The target is a hydrogenase maturation protease from Methanomicrobiales.

Target sequence: MADKKTRIIACGNPLMGNDGVGPAVLDCLLADHPDLDAVEGGLGGLGLLPLIEDYDRVIIIDAMTGYGRKGDVRIFREPPDSRFFPMSLHDIGVVEALAVAKEIGYTTEVIIIAVEGGVIDTFGDTLDPEVRAVVPRVCRMVLEEWEKG

Starting minibinder: SRRKMRRILRKIVDFLIEGIEKYLDSGPDLDDPDDAYSFNFLVRASKQFLEMYAEFVAAGGNLTAEEKAKDAELADAAQRHVALLAELLAVRNQ

Folding the sequences together gives this model.
């Protein structure tokens, strides 16, 4: 059985409060697993396409807003409809970019691990306690998903 | 690599060209929420493409004749996209 080529992509702006949860999980991952294929995805959008093209599977870490309590975590094993799952905290982002990827012929398996960040309206390089508290658990969830590949 | 990025940019711009053409041919009505969503999506995706393309052009240097020819094919598509984007933006002024 062939191993799937898997990449982990952490999206978010570390200077915008809870939008920094992706980067925080990335730091957690690389602290214990420095050789892991885990990269920054920036704010998402069409710039994700070069990051995913050559991979069988990607695991995307992103913030979400308005879907629960701060620190809630959801896993999406199929990209949700972008009209009914508005972007994480970015203009055009992960879900819309994945819709384009599908239309132009990408067959990459995509898993999204989304963390509820609440309302993000302030500049800051810190995570709220509820969000910071889940970073280790999200880090473990990412590793578990990575190992399934 | 420059070849990989050129390929990706070509797929994106071809998608945008076809998407804008179909949108314009549909006779869009911006009071319809679905048409407004599609309009805004095409404009935002076009802006992201143009940013990526500008970076691609800026990264070019010491290109072979073959690379220059392939870049020119992408440049032709990018010019067509700009023209279609202008037509798309004109819909808001109707």
């Amino acid at each position: 059985m062939a191993d799937k080529k898997t990449r982990i992509i952490a999206c978010g702006n570390p200077l915008m409060g809870n939008d920094g949860v992706g980067p925080a999980v990335l730091d957690c991952l690389l602290a214990d697993h420095p050789d892991l294929d885990a990269v920054e995805g920036g704010l998402g959008g069409l710039g994700l396409l070069p990051l995913i093209e050559d991979y069988d599977r990607v695991i995307i870490i992103d913030a979400m807003t308005g879907y629960g309590r701060k620190g809630d975590v959801r896993i999406f094993r199929e990209p949700p409809d972008s009209r009914f799952f508005p972007m994480s905290l970015h203009d055009i982002g992960v879900v819309e970019a994945l819709a384009v990827a599908k239309e132009i012929g990408y067959t990459t398996e995509v898993i999204i691990i989304a963390v509820e960040g609440g309302v993000i309206d302030t500049f800051g390089d810190t995570l709220d306690p509820e969000v910071r508290a889940v970073v280790p658990r999200v880090c473990r969830m990412v590793l578990e998903e990575w190992e399934k590949g | 690599s420059r070849r990989k990025m050129r390929r990706i940019l070509r797929k994106i711009v071809d998608f945008l060209i076809e998407g804008i053409e179909k949108y314009l041919d549909s006779g869009p009505d911006l009071d319809d929420p679905d048409d407004a969503y599609s309009f805004n999506f095409l404009v935002r995706a076009s802006k992201q493409f143009l940013e990526m393309y500008a970076e691609f052009v800026a990264a070019g240097g010491n290109l072979t004749a073959e690379e220059k020819a392939k870049d020119a094919e992408l440049a032709d598509a990018a010019q067509r996209h700009v023209a279609l984007l202008a037509e798309l933006l004109a819909v808001r002024n109707q």

All structures and effects on binding described here are computed estimates, and none has been tested by experiment.

The first step puts glutamine in place of the binder's Tyr37 and phenylalanine in place of Ala45, both in helix 2. Tyr37 hydrogen-bonds to the target's Ser82 and lies against Arg83, while Ala45 grazes Leu46 and Ile92. The pair is predicted to be deleterious. Phe45 reaches the target's Leu46, Ile92, Glu96 and Val100, but Gln37 holds nothing, and the binder's Asp34 loses its salt bridge to Arg83. The added nonpolar contact apparently fails to offset these losses, so the starting sequence remains the working design.

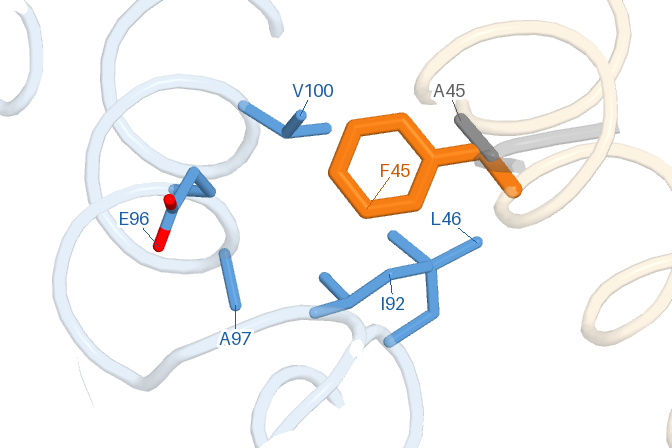
Phenylalanine in place of Ala45 near the target's Leu46, Ile92, Glu96 and Val100, with the old side chain gray, the new one orange and target residues blue. Dashes in these pictures mark polar contacts in a single prediction; the description keeps to bonds found in a majority of the models.

In helix 1, the binder's Lys4 hydrogen-bonds to the backbone of the target's Pro50 and pairs with Asp54, and Arg7 pairs with Glu53. With alanine in place of Lys4 and glutamate in place of Arg7, binding is less likely, by the model. Neither new residue keeps a lasting contact, probably because this acidic patch needs positive partners.

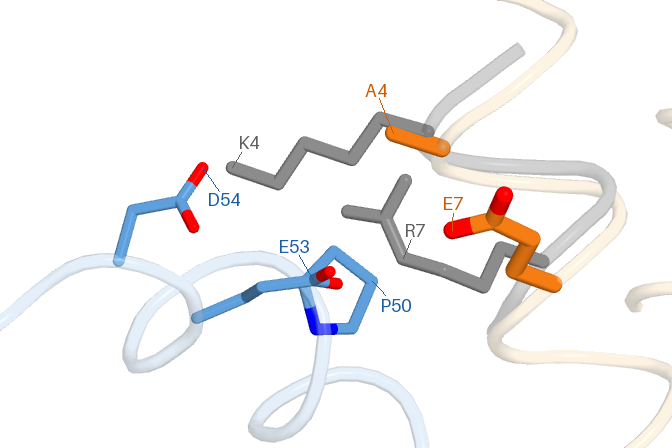
Alanine in place of Lys4 and glutamate in place of Arg7, by the target's Pro50, Glu53 and Asp54.

Next come phenylalanine in place of Tyr37, the partner of the target's Ser82 and Arg83, and histidine in place of Arg44, which only brushes the target's Asp91, Ile92 and Glu96. The modelled interface improves, and this becomes the working design. Phe37 rests against Ser82, Arg83 and Met87. His44 settles along the target loop from Leu89 to Ile92, hydrogen-bonding to the backbone of Ser88, Leu89 and Asp91. The binder's Phe41 also gains Met87, and Gln48 bonds to the Ile92 backbone. Closer engagement of the loop is a plausible cause, though the substitutions cannot be credited separately.

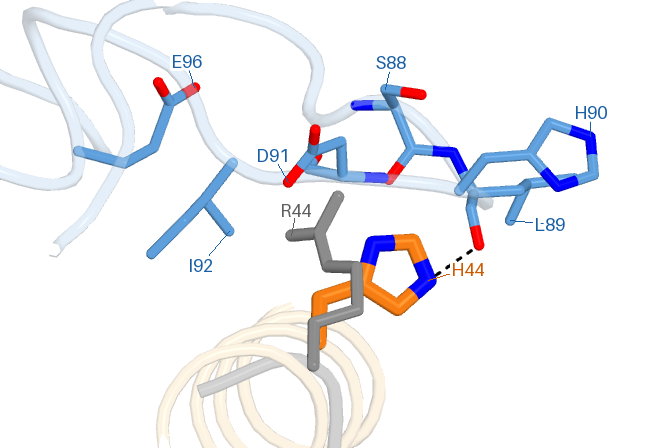
Histidine in place of Arg44, beside the target's Ser88 to Ile92 and Glu96.

Tyrosine then returns in place of Phe37, which touches the target's Ser82, Arg83 and Met87, along with asparagine in place of Gln48, which hydrogen-bonds to the target's Asp91 and the backbone of Leu46 and Ile92. The calculation favors this pair, and both are carried forward. Tyr37 now meets Met87 and bonds to Glu96, Asn48 contacts only Leu46, keeping the backbone bond, and the binder's Ile12 gains Leu46. Yet the binder's Lys11 loses its salt bridge to Glu53 and His44 gives up its bonds to Ser88 and Asp91, so the contacts do not readily explain the gain.

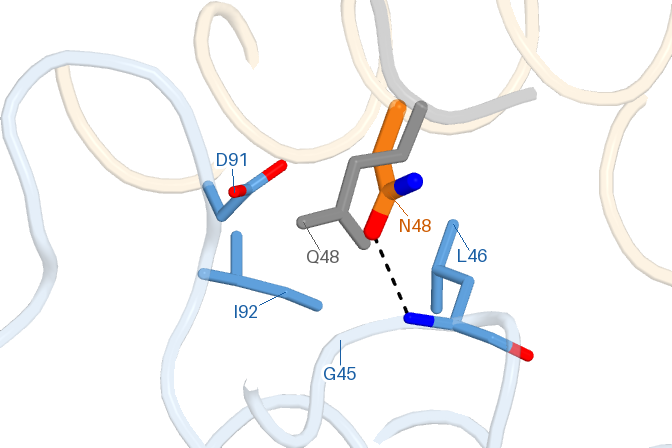
Asparagine in place of Gln48, near the target's Gly45, Leu46, Asp91 and Ile92.

The following step combines tyrosine in place of Lys4, phenylalanine in place of Ile12 and valine in place of Phe41. Lys4 pairs with the target's Asp54, Ile12 sits against its Leu46 and Leu49, and Phe41 covers its Glu96 and Val100. The combination is strongly disfavored by the calculation, which finds no reliable way to place the binder. Losing a charge while reshaping nonpolar contacts on both helices may be too much at once.

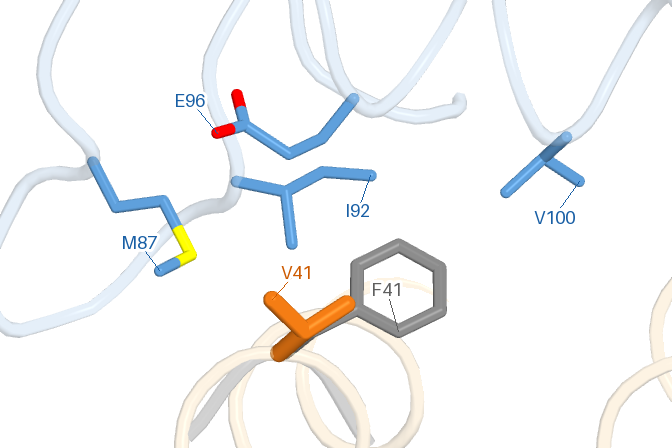
Valine in place of Phe41, overlaid on the earlier pose near the target's Met87, Ile92, Glu96 and Val100.

The binder's His44 and Asn48 hydrogen-bond to the target backbone at Leu89 and Leu46, respectively. Phenylalanine in place of His44, with leucine in place of Asn48, is predicted to be highly deleterious. No dependable pose emerges. Neither side chain can form hydrogen bonds, which may leave target backbone groups covered but unsatisfied.

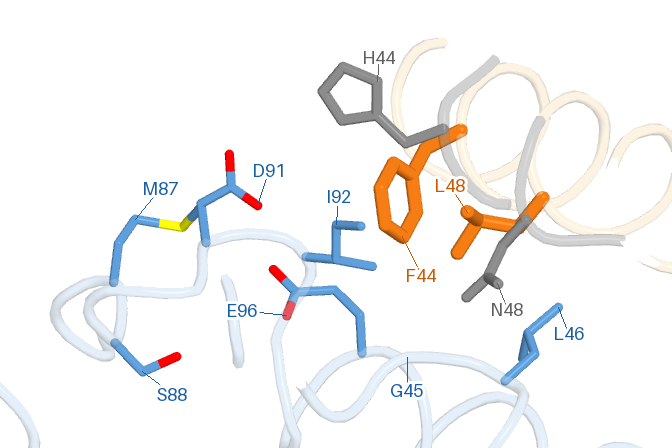
Phenylalanine in place of His44 and leucine in place of Asn48, near the target's Leu46, Met87, Asp91 and Ile92.

Arginine in place of Lys11, which leans on the target's Ile104, is paired with glutamate in place of Ala45, which rests against its Ile92. By the model, this variant is far less likely to bind, and its placement is uncertain. Glutamate is the more obvious suspect, since it would put a charge among nonpolar residues and near the target's Glu96.

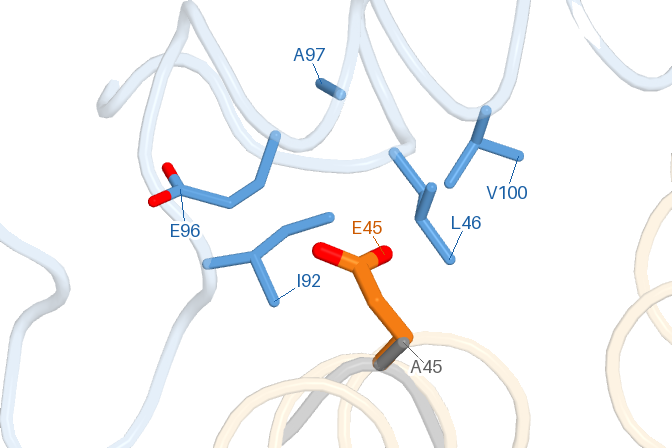
Glutamate in place of Ala45, overlaid on the earlier pose near the target's Leu46, Ile92, Glu96 and Val100.

Another step puts arginine in place of both Glu18 and His44, and aspartate in place of Glu67 in helix 3. Of these, only His44 engages the target, at Met87 and Leu89. The set is predicted to be about neutral, and the working design stays. Arg44 bonds to the Asp91 backbone, touches Ile92 and forms a salt bridge with Glu96, while Tyr37 slips off Met87. Arg18 just reaches the target's Glu103, and Asp67 touches nothing. The gains and losses seem to cancel.

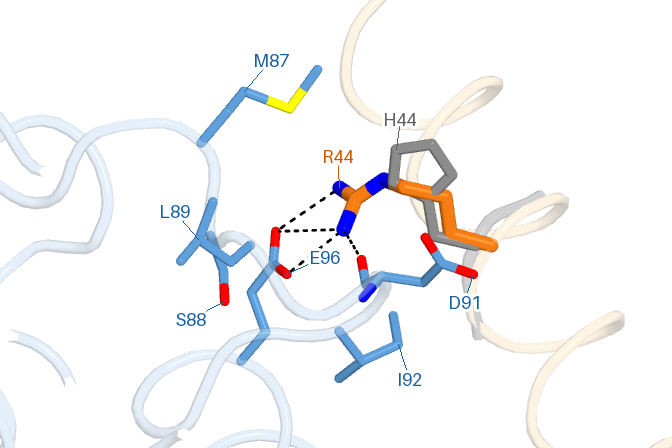
Arginine in place of His44, near the target's Met87, Leu89, Asp91, Ile92 and Glu96.

The binder's Phe41 covers the target's Glu96 and Val100, whereas its Phe49 only skims Leu46. With isoleucine in place of Phe41 and alanine in place of Phe49, the modelled interface deteriorates sharply. Ile41 scarcely reaches Glu96, Ala49 still skims Leu46, and both Tyr37 and His44 lose the target's Met87. As with valine earlier, a smaller side chain at 41 may not span the gap, although removing Phe49 could also loosen the binder itself.

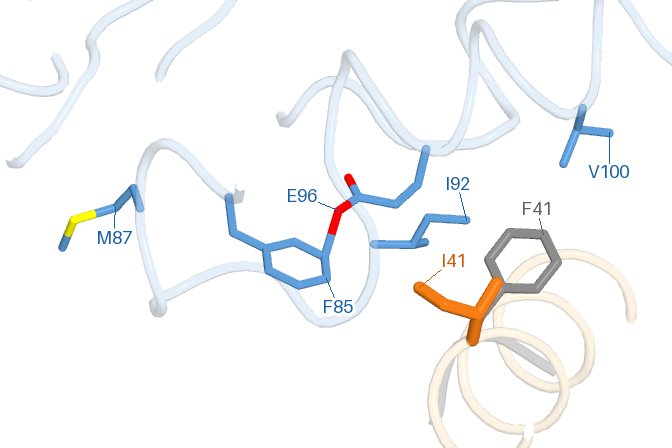
Isoleucine in place of Phe41, near the target's Phe85, Met87, Ile92, Glu96 and Val100.

Leucine in place of His44, which contacts the target's Met87 and Leu89, comes with tyrosine in place of Arg2 and arginine in place of Leu50, binder residues that make no regular target contact. The combination is predicted to be beneficial and becomes the working design. Leu44 lies along Met87, Leu89, His90 and Asp91, and Lys4 gains contact with the target's Pro50. Leucine's fit to the loop may outweigh the lost hydrogen bond. Tyr2 and Arg50 stay clear of the target, but could contribute indirectly.

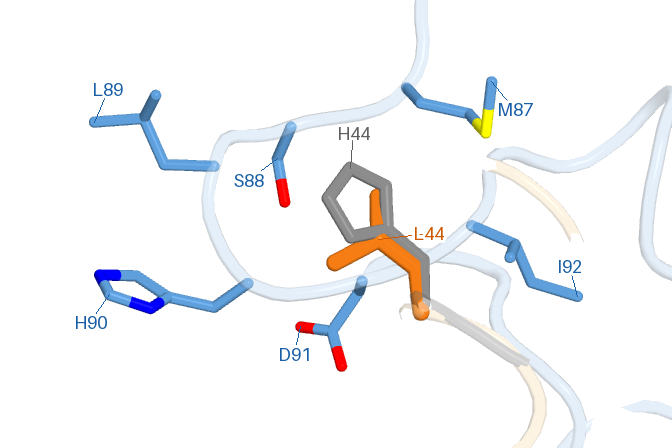
Leucine in place of His44, along the target loop from Met87 to Ile92.

Isoleucine in place of Ala45, next to the target's Ile92, is then combined with phenylalanine in place of Met52, which lies on the target's Leu46 and Gly47. The calculation disfavors the pair. Ile45 touches Leu46, Ile92 and Val100, and Phe52 trades Gly47 for Pro50. Meanwhile the binder's Phe41 shifts from Val100 to Ala99, Leu44 loses His90, and Tyr37 moves from Met87 to Ser82 and Arg83. The extra bulk seems to displace helix 2.

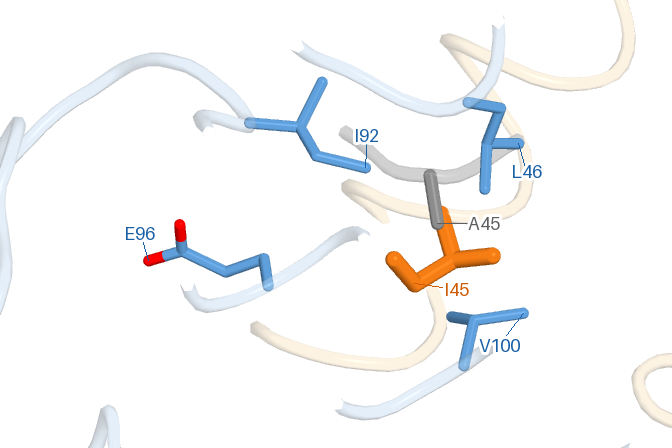
Isoleucine in place of Ala45, near the target's Leu46, Ile92, Glu96 and Val100.

The next step has arginine in place of Lys11, isoleucine in place of Leu44 and phenylalanine in place of Lys47. Lys11 touches the target's Ile104, Leu44 lines its loop, and Lys47 hydrogen-bonds to its His90 backbone. Predicted binding becomes much less likely. Arg11 adds a salt bridge to Glu53 and a bond to the Ile104 backbone, but Ile44 touches only Asp91 and Ile92, and Phe47 makes no lasting contact. The weakened hold on the loop probably dominates.

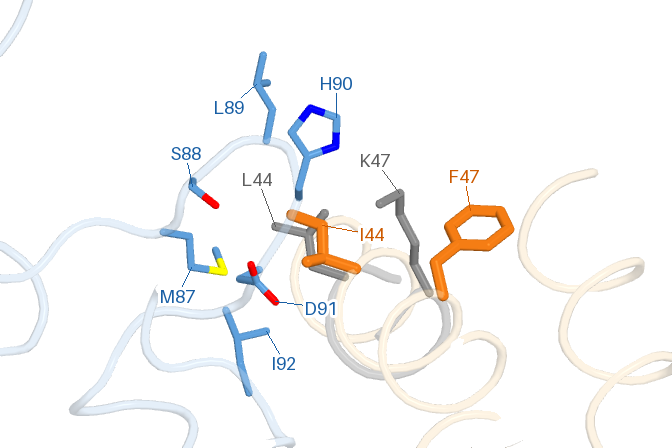
Isoleucine in place of Leu44 and phenylalanine in place of Lys47, beside the target's Met87 to Ile92.

Arginine in place of Leu44, on that same loop, and serine in place of Asn48, the partner of the target's Leu46, are together predicted to be strongly deleterious. Ser48 keeps the backbone bond to Leu46. Arg44 touches Met87 and pairs with Glu96 but leaves Leu89, His90 and Asp91, while Lys47 loses His90 and Tyr37 swaps Met87 for Ser82. Again, a salt bridge appears to be a poor exchange for leucine's coverage of the loop.

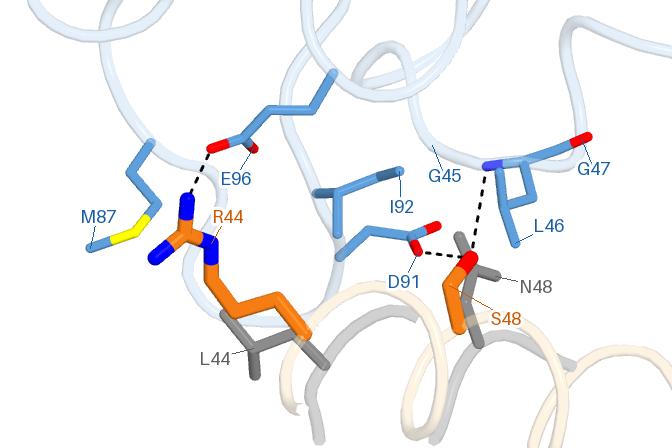
Arginine in place of Leu44 and serine in place of Asn48, near the target's Leu46, Met87, Asp91 and Glu96.

The binder's Lys4 engages the target's Pro50, Glu53 and Asp54, and Ala45 sits against its Ile92. With arginine in place of Lys4 and tyrosine in place of Ala45, the modelled interface deteriorates severely, leaving no trustworthy pose. Arginine preserves the charge, so crowding by tyrosine is the likelier cause, consistent with the other enlargements at 45.

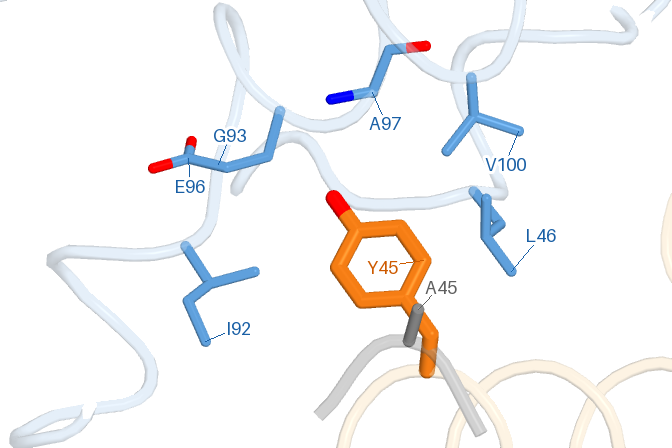
Tyrosine in place of Ala45, near the target's Leu46, Ile92, Glu96 and Val100.

Glutamate in place of Asn48, which bonds to the target's Leu46, arrives with glutamine in place of Gly19 and glutamate in place of Lys70, both out of contact. The variant is less likely to bind, by the model. Glu48 contacts Leu46 and Ile92 and bonds to their backbones, but brings its charge close to the target's Asp91. The binder's Lys11 regains Glu53 and Asn40 meets Met87, while Met52 loses Gly47. Gln19 and Glu70 touch nothing. Repulsion from Asp91 may outweigh the gains.

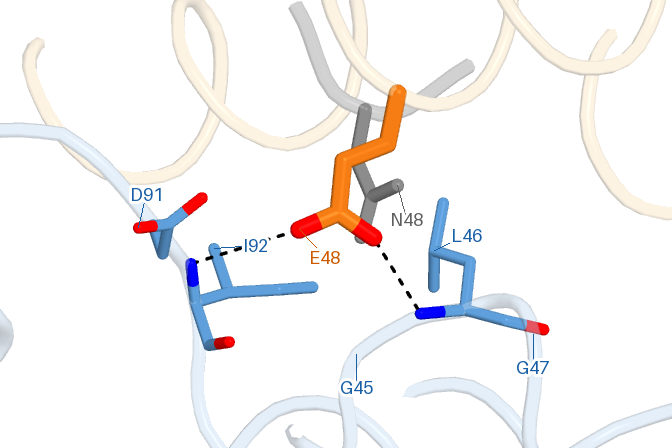
Glutamate in place of Asn48, near the target's Leu46, Asp91 and Ile92.

A further step puts asparagine in place of Lys4, methionine in place of Ile12 and leucine in place of Met52. Lys4 pairs with the target's Asp54, while Ile12 and Met52 flank its Leu46. The set is disfavored by the calculation. Met12 and Leu52 keep their predecessors' partners, but Asn4 only brushes Glu53 and Asp54, which suggests that the lost salt bridge and Pro50 hydrogen bond are responsible.

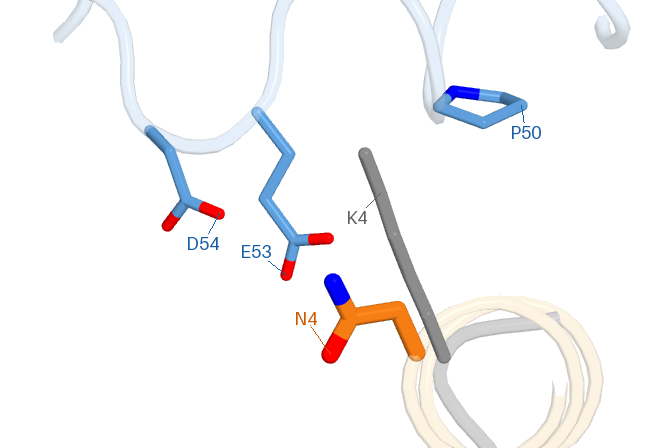
Asparagine in place of Lys4, by the target's Pro50, Glu53 and Asp54.

The binder's Arg7 pairs with the target's Glu53, and Ile12 rests on its Leu46 and Leu49. Tyrosine in place of Arg7, with glutamine in place of Ile12, is predicted to be very deleterious, and the model cannot settle on a pose. Removing a salt bridge and setting a polar amide against leucines could each contribute.

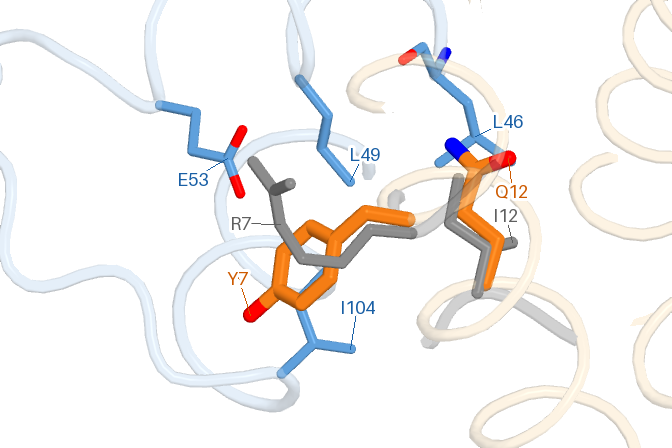
Tyrosine in place of Arg7 and glutamine in place of Ile12, overlaid on the earlier pose near the target's Leu46, Leu49, Glu53 and Ile104.

Phenylalanine in place of Lys4 and leucine in place of Met5, both of which touch the target's Pro50, are joined by tyrosine in place of Asn48, beside its Leu46. The calculation heavily disfavors this variant and gives no credible placement. Phenylalanine cannot pair with Asp54, and tyrosine is probably too large for asparagine's spot.

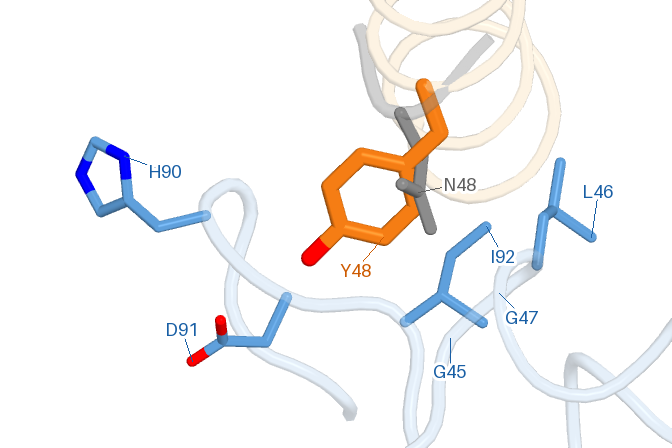
Tyrosine in place of Asn48, near the target's Gly45 to Gly47 and His90 to Ile92.

The best design overall is therefore the one from the step that introduces Leu44. It differs from the start at Tyr2, Leu44, Asn48 and Arg50, has a confidently modelled interface, and is predicted to be far more likely to bind.

Final minibinder: SYRKMRRILRKIVDFLIEGIEKYLDSGPDLDDPDDAYSFNFLVLASKNFREMYAEFVAAGGNLTAEEKAKDAELADAAQRHVALLAELLAVRNQ

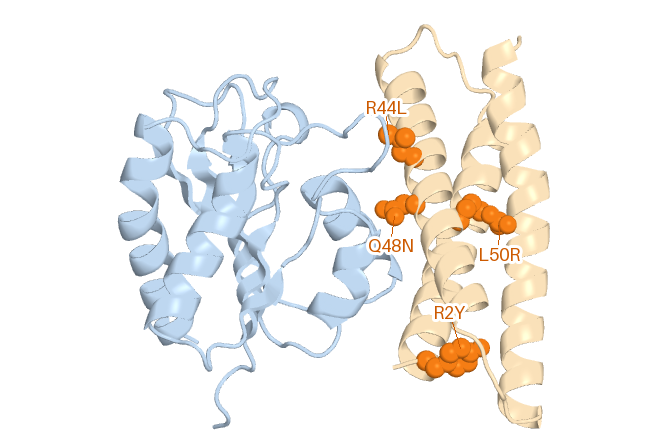
The final complex, with the target pale blue, the binder pale orange and the side chains that differ from the start as orange spheres.

Because the substitutions come in groups, preferences at single positions are inferences. On helix 1, the predictions favor positive side chains, Lys4 and Arg7, facing the target's Asp54 and Glu53. Beside them, nonpolar Met5, Ile8 and Ile12 cover the target's Leu46, Leu49 and Pro50, while Phe15 and Lys11 lie against its helix around Ile104.

On helix 2, they favor aromatic residues at 37 and 41, against the target's Met87 and its Glu96 and Val100, respectively. Leucine at 44 follows the loop from Met87 to Asp91, with Lys47 bonding to the His90 backbone. Position 45 does best as a small alanine against Ile92, position 48 as a compact, neutral asparagine bonding to the Leu46 backbone, and position 52 as methionine over the target's Leu46 and Gly47.

The calculations argue against removing the positive charges at 4 and 7, making 12 polar, shrinking 41, enlarging 45, or putting an acidic or bulky nonpolar residue at 48. Extra contacts offer no predicted advantage when they come at the cost of the fit along the target's loop.